# Designing a minibinder against a bacterial putative pterin-4-alpha-carbinolamine dehydratase

Target sequence: MAPSPLSPAEVESRLAGLDGWSLVEGKLHRELGFADFNEAFGFMARAALAAERLDHHPDWSNSWNTVTVDIVSHAAGGVTETCFALATRMSELAGGASARP

Starting binder sequence: GDDDDDDEDAYEAKLEKLAAQMEEFAENLAKLAKALGLSEEDISVKATQESDDDDDGRTLRITVEANLGGIKVTQTFTVKG

Modelled complex:
Amino acid sequence: MAPSPLSPAEVESRLAGLDGWSLVEGKLHRELGFADFNEAFGFMARAALAAERLDHHPDWSNSWNTVTVDIVSHAAGGVTETCFALATRMSELAGGASARP
Amino acid sequence: GDDDDDDEDAYEAKLEKLAAQMEEFAENLAKLAKALGLSEEDISVKATQESDDDDDGRTLRITVEANLGGIKVTQTFTVKG
């Protein structure tokens, strides 16, 4: 059973602690830039592993060296604690591994 | 090692292999774009990730819909835990 979605105020409070993420159309949204397509897609592959470990899966897309991530719980109908856990793991993957030179 | 951590290590190894398969797919898309006279800037991708957990174990499925300047390529990656 999916958890209840967080209130808008709770989402804004949690977003204050996440660099680069914003709320767009009810979803946690971030655009990440990489050196080239292979690095961008490699990030997506690693983030997919993190999503699998959290049992929570984002909607995402790529345009050459840019990854666009939208995270929401479709089952809960909104943003949940697990959405923020996934966003945090993605930030660690992007920042700790080498999203930038 | 060939110890009692095998179940989690085996699934993790499958996930790492899936990541490698995805990277190989990305390399092939880049090659295809070049063969078509396109650049990497003409490549876009949408990905959908699903996971089931039942008596047979866990199945992860990632579907990638790539667009190369209007040409669509779809690839599905599957891992069973």

All structures and mutation effects described here were computed by structure prediction, and none was measured experimentally.

## The binder's loop and first strand

The first variant carried E40A. Glu40, in a binder loop, lay against the target's Phe37 and hydrogen-bonded to its backbone. Computed binding fell sharply, and the starting design remained the running best. The alanine variant could not be placed reliably on the target. Alanine has neither the reach nor the hydrogen-bonding group of glutamate, which suggests that Glu40 anchored this end of the interface.

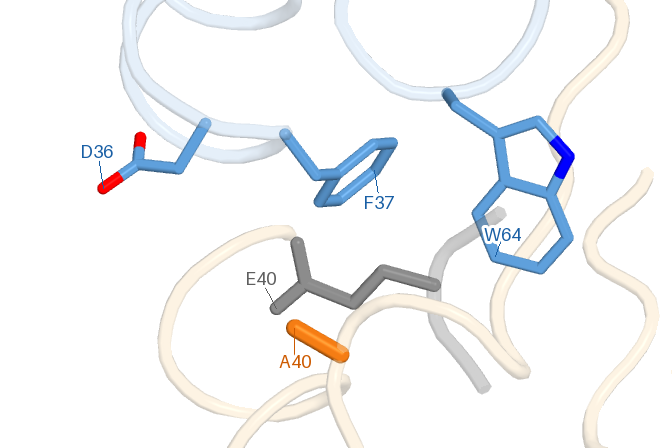
E40A beside the target's Asp36, Phe37 and Trp64, with the old side chain in gray, the new one in orange and target residues in blue. These views use one predicted model apiece and draw its polar contacts as dashes; a bond that most other predictions lack is treated as absent in the text.

In E23D/Q49L, the binder's helical Glu23 had only grazed the target's Gly42, whereas Gln49, on the first strand, had contacted Ala48 and His57 and hydrogen-bonded to the Ala48 backbone. The pair was predicted to be neutral and was not kept. Leu49 reached the target's Trp60 but gave up the bond to Ala48, while Asp23 formed a salt bridge with the target's Arg46 as the binder's Glu16 lost its own. Gains and losses may have cancelled.

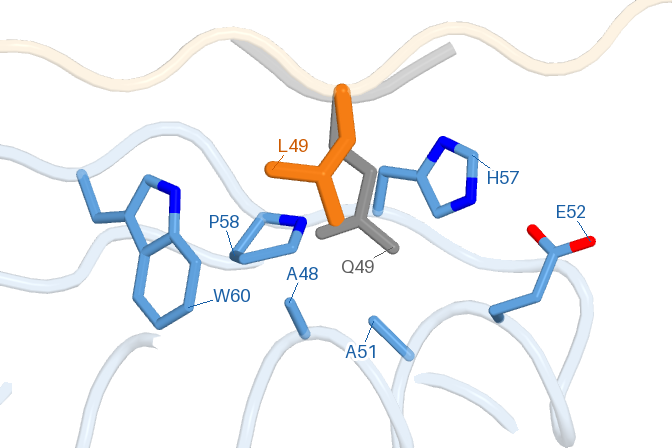
Q49L with the target's Ala48, His57 and Trp60.

E41K/A47M altered the binder's loop residue Glu41, which rested on the target's Trp64, and Ala47 of the first strand, which scarcely reached Met44 and Trp60. The modelled interface improved, and this variant became the running best. Lys41 kept the Trp64 contact. Met47 settled against the target's Phe41, Met44 and Trp60 and paired with the Trp60 backbone, although the binder's Phe25 lost touch with Phe41. A long nonpolar side chain plausibly filled space that alanine had left empty, but the lysine may also have contributed.

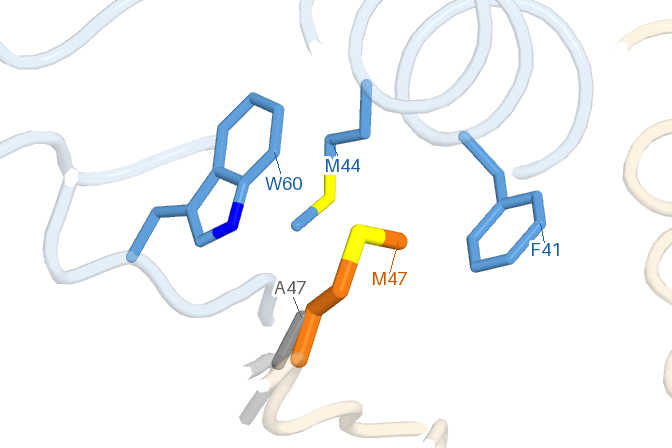
A47M with the target's Phe41, Met44 and Trp60.

## The strands and the surface around the target's Glu52

L60D replaced a leucine on the binder's second strand that lay against the target's Glu52. The mutation was predicted to be deleterious and was discarded. Asp60 still touched Glu52, but now brought a negative charge close to another, and repulsion was the likely cost.

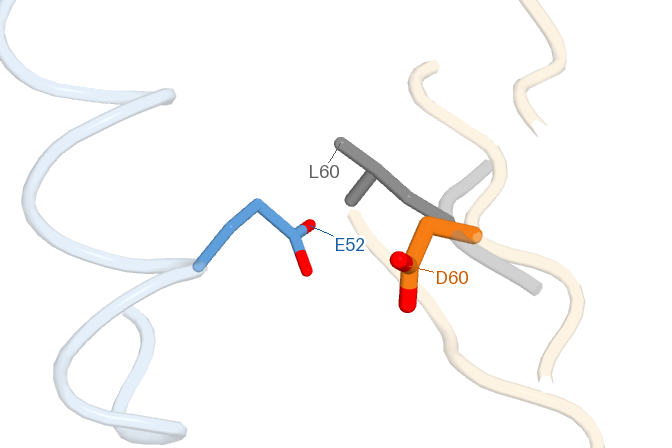
L60D next to the target's Glu52.

S44G/L60V changed the same leucine together with Ser44, a first-strand binder residue in marginal contact with the target's Asn62 and Ser63. Computed binding hardly moved, so the running best stood. Gly44 remained peripheral and Val60 preserved the contact with Glu52. Set beside the aspartate result, this suggested that charge mattered more than exact size at position 60.

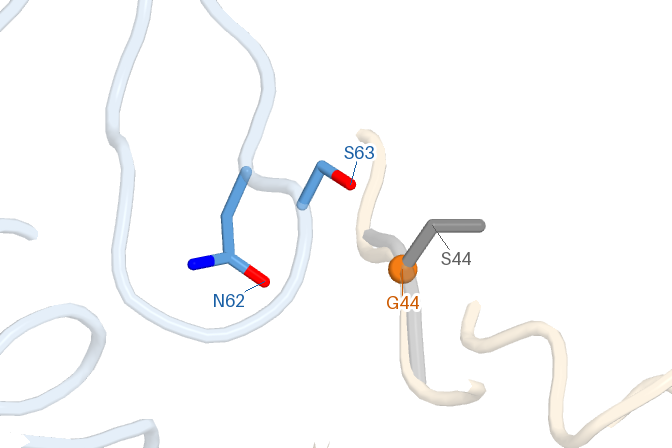
S44G near the target's Asn62 and Ser63.

I43S/S51H mutated both ends of the binder's first strand. Ile43 had leaned on the target's Phe37 and paired with the Trp64 backbone, and Ser51 had hydrogen-bonded to Glu52 and His57. The modelled interface deteriorated, and neither mutation was retained. Ser43 kept the backbone pairing but lost Phe37, while His51 touched His57 without either of the serine's hydrogen bonds. The loss of nonpolar contact, of polar bonds or of both could have been responsible.

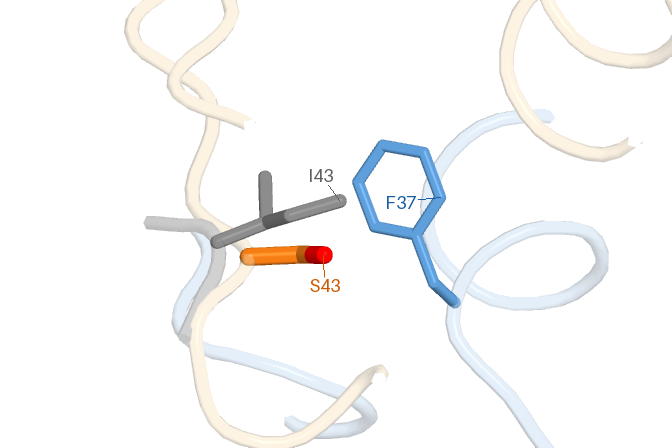
I43S beside the target's Phe37.

L15V/I62R involved the binder's helical Leu15, which contacted the target's Leu49 and Glu52, and Ile62 on the second strand, which only brushed Ala48. This combination was predicted to be severely damaging and was dropped. No dependable binding arrangement emerged. Valine is shorter than leucine and less suited to a helix, and arginine may have placed a bulky charge in a nonpolar setting, but the two effects could not be separated.

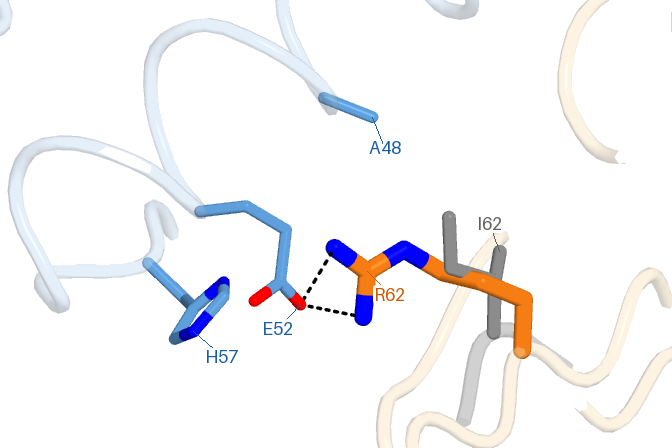
I62R with the target's Ala48, Glu52 and His57.

## The binder's helix and neighbouring strand positions

E23V/E27Q changed two glutamates on the binder's helix. In the running best, Glu23 formed a salt bridge with the target's Arg46, and Glu27 lay just within reach of Asn38. The mutations were predicted to be tolerated, without a gain that warranted keeping them. Val23 made only glancing contact with the target's Gly42 and Ala45, and Gln27 stayed at the margin. The salt bridge therefore appeared dispensable.

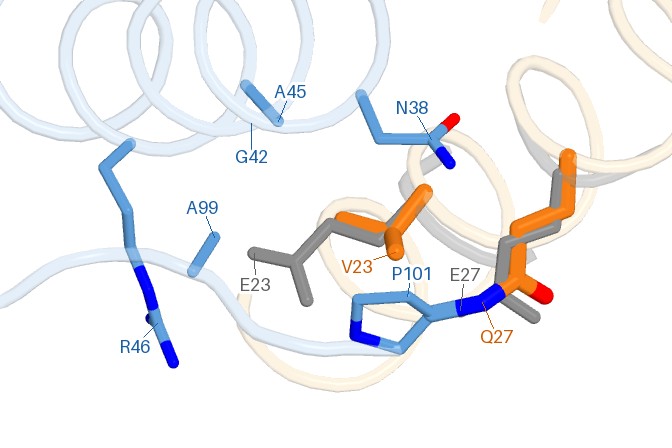
E23V/E27Q near the target's Asn38, Gly42, Ala45 and Arg46.

E23T/M47R again replaced the binder's partner for Arg46, this time along with Met47, which sat among the target's Phe41, Met44 and Trp60. Computed binding dropped steeply, and the variant was rejected. Its position on the target was uncertain. Since position 23 had accepted aspartate and valine in other variants, the likelier cause was Arg47, whose charge would be poorly accommodated in this hydrophobic patch.

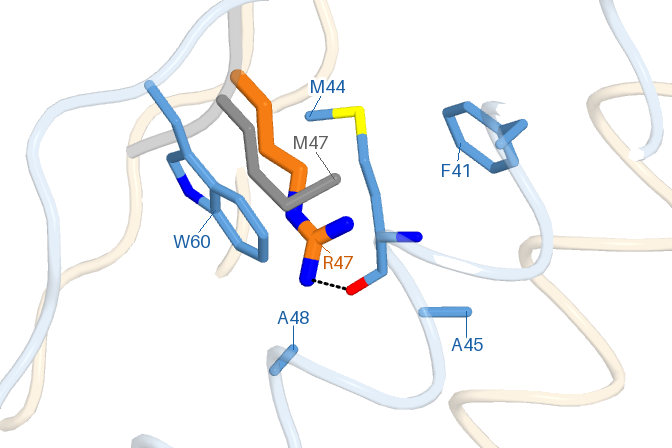
M47R with the target's Phe41, Met44 and Trp60.

In A19S/K41R, the binder's helical Ala19 had touched the target's Leu49, and Lys41 had rested on Trp64. The predicted effect was neutral, leaving the running best unchanged. Both contacts survived, presumably because serine is nearly as small as alanine and arginine resembles lysine in being long and positively charged.

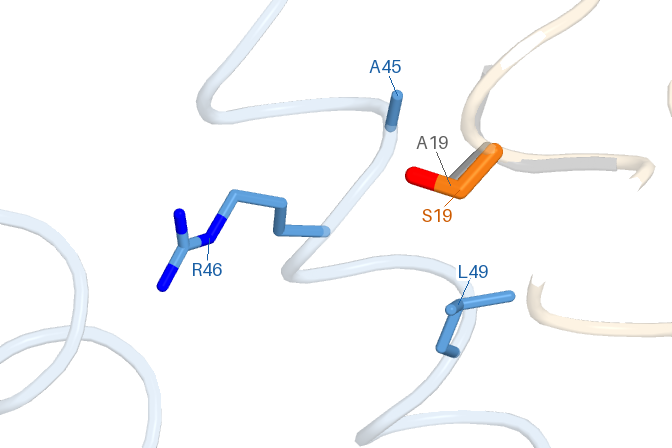
A19S with the target's Ala45, Arg46 and Leu49.

S44P/R58Q combined a mutation at the binder's Ser44, on the fringe of the target's Asn62 and Ser63, with one at Arg58, a second-strand residue that formed salt bridges with Glu52 and Asp55. The pair was predicted to be strongly deleterious and was not adopted. The prediction gave no trustworthy complex. Glutamine cannot balance the acidic pair, and proline could have distorted the strand that runs alongside the target's own, so either might have been to blame.

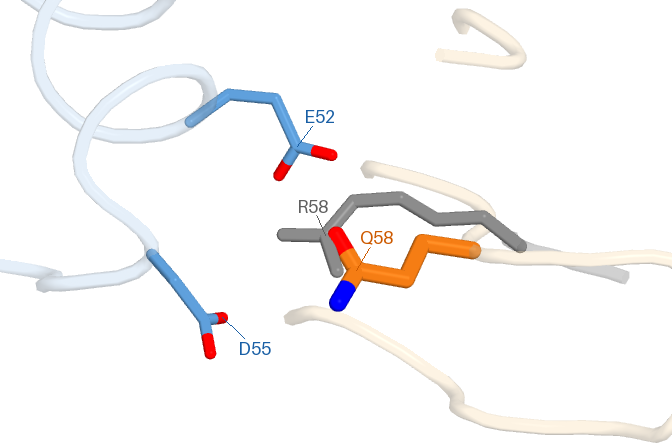
R58Q facing the target's Glu52 and Asp55.

L15F/K41E enlarged the binder residue lying against the target's Leu49 and Glu52, and restored the original glutamate in place of the lysine on Trp64. Computed binding went down, and the variant was set aside. Both new residues kept the same partners, so the contacts did not explain the decline. Phenylalanine may have fitted less well, or the loop may have preferred a positive charge.

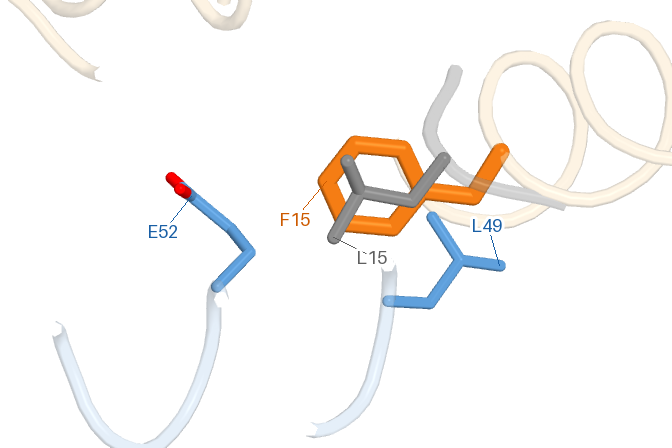
L15F against the target's Leu49 and Glu52.

L18I/K41R changed the binder's helical Leu18, which had minimal contact with the target's Leu49, and revisited the lysine on Trp64. The modelled interface was essentially unaffected, and the running best was retained. Ile18 stayed peripheral and Arg41 again lay on Trp64, consistent with the two basic residues being interchangeable there.

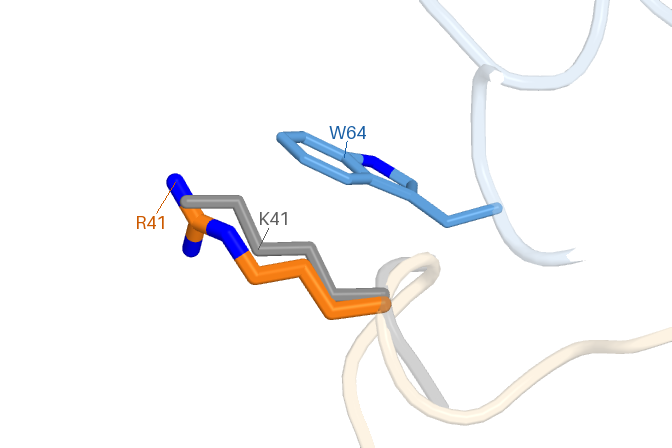
K41R beside the target's Trp64.

## The first strand and the target's aromatic patch

I43W/M47V altered the binder's Ile43, which contacted the target's Phe37, and Met47, which contacted Phe41, Met44 and Trp60. Both had also formed backbone hydrogen bonds with the target. The modelled interface deteriorated markedly, and the pair was discarded. Trp43 touched Phe37 and Trp64, but Val47 fell short of Phe41, the backbone bonds at both positions disappeared, and the binder's Lys41 left Trp64. Too much bulk at one site and too little at the other may have unseated the strand.

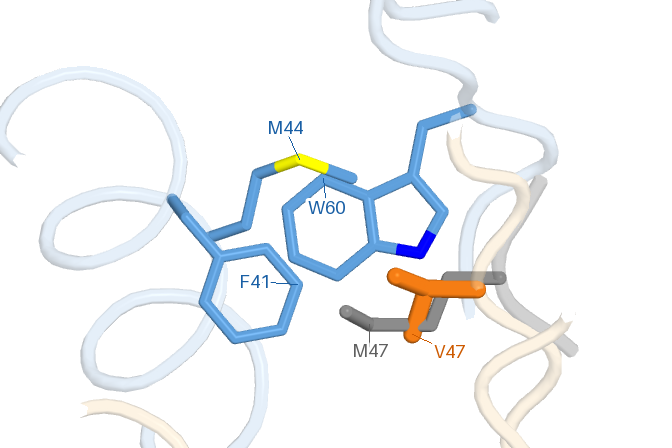
M47V with the target's Phe41, Met44 and Trp60.

Q49M was tested alone. The binder's Gln49 had contacted the target's Ala48 and His57 and hydrogen-bonded to the backbone of each. Computed binding rose substantially, making this the new running best. Met49 lost the bond to Ala48, kept the backbone bond to His57 and extended its contacts to Ala51. Elsewhere, the binder's Met47 gained a backbone hydrogen bond to Trp60, and Glu40 came close to the like-charged Asp36 of the target. Leucine had brought no gain here in an earlier, doubly mutated variant, so methionine's flexible, unbranched shape may have mattered as well as its hydrophobicity.

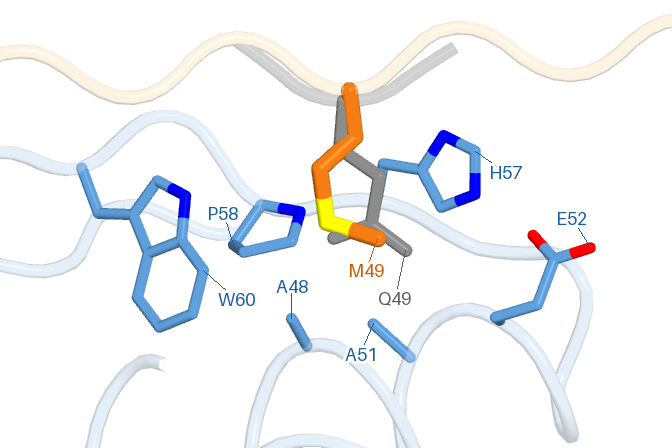
Q49M with the target's Ala48, Ala51, His57 and Trp60.

A26G/V45T changed two binder residues that touched the target's Phe37 and Phe41: Ala26 on the helix and Val45 on the first strand, which also paired with the Asn62 backbone. The combination was predicted to be beneficial and was carried forward as the running best. Thr45 kept the aromatic contacts and the pairing, and added a hydrogen bond to Asn62. Gly26 largely withdrew from the target, and the binder's Phe25 replaced Met22 against Phe41. The gain could have come from threonine's hydroxyl on a valine-like frame, from the rearranged helix contacts, or from both.

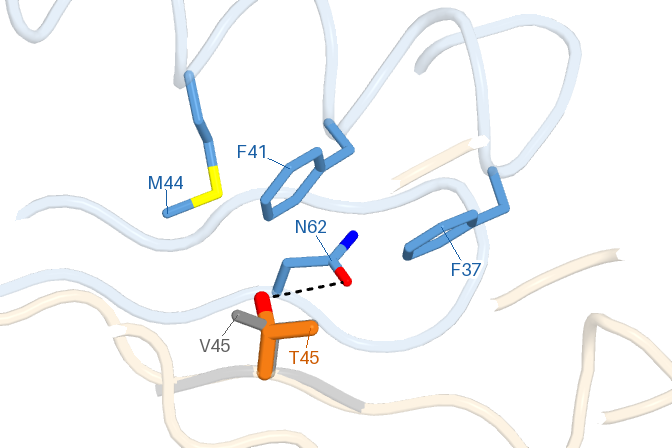
V45T with the target's Phe37, Phe41, Met44 and Asn62.

A30I/V79A involved the binder's helical Ala30, which only skimmed the target's Phe37 and Asn38, and Val79 on the third strand, which had no consistent target contact. Computed binding stayed about level, and the mutations were not kept. Ile30 made fuller contact with Phe37 and Asn38, the binder's Ser44 met Ser63, and Ala79 remained uninvolved. The extra contact may have added little, or been offset by the smaller side chain at position 79.

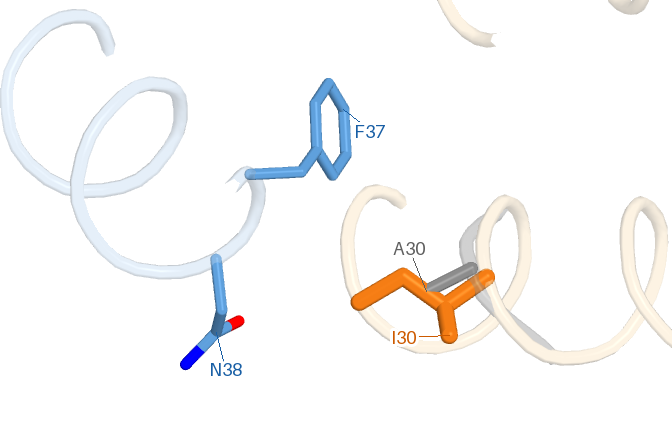
A30I beside the target's Phe37 and Asn38.

## The interface as a whole

The best design overall carried A26G/E41K/V45T/A47M/Q49M. Its interface was modelled with confidence, and its predicted binding was far better than that of the starting design.

Final binder sequence: GDDDDDDEDAYEAKLEKLAAQMEEFGENLAKLAKALGLSEKDISTKMTMESDDDDDGRTLRITVEANLGGIKVTQTFTVKG

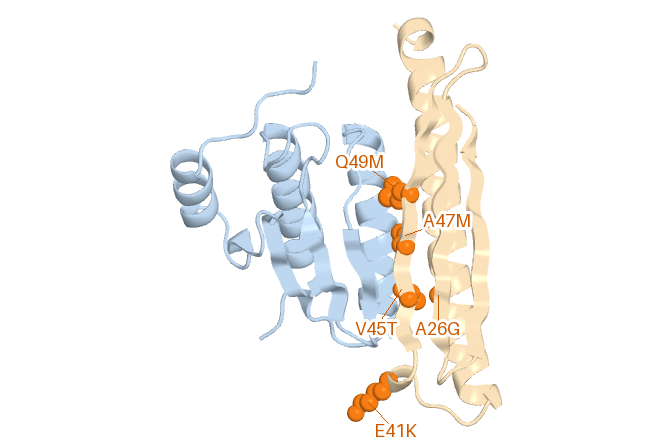
The final complex, with the target in pale blue, the binder in pale orange and the side chains that differ from the start as orange spheres.

Taken together, the predictions favored a binder strand paired with the target's backbone from Trp60 to Trp64, with side chains fitted to the adjoining helix. The clearest preference was for methionine at binder position 49, against the target's Ala48, Ala51 and His57. Paired mutations supported another methionine at 47 for Phe41, Met44 and Trp60, threonine at 45 for Asn62 and the two phenylalanines, and isoleucine at 43 for Phe37.

Around this strand, the predictions favored binder Glu40 at the target's Phe37 and, less certainly, a basic residue at 41 on Trp64 and leucine at 15 on Leu49. The target's acidic Glu52 and Asp55 appeared well served by the binder's Arg58, with Ser51 as a hydrogen-bonding partner for Glu52 and a nonpolar residue at 60. Binder positions 18, 19, 23, 27 and 30 seemed permissive.

The predictions argued directly against alanine at binder position 40 and aspartate at 60. Evidence from paired mutations also cautioned against arginine at 47 or 62, valine at 47, serine or tryptophan at 43, proline within the pairing strand, and loss of the positive charge at 58.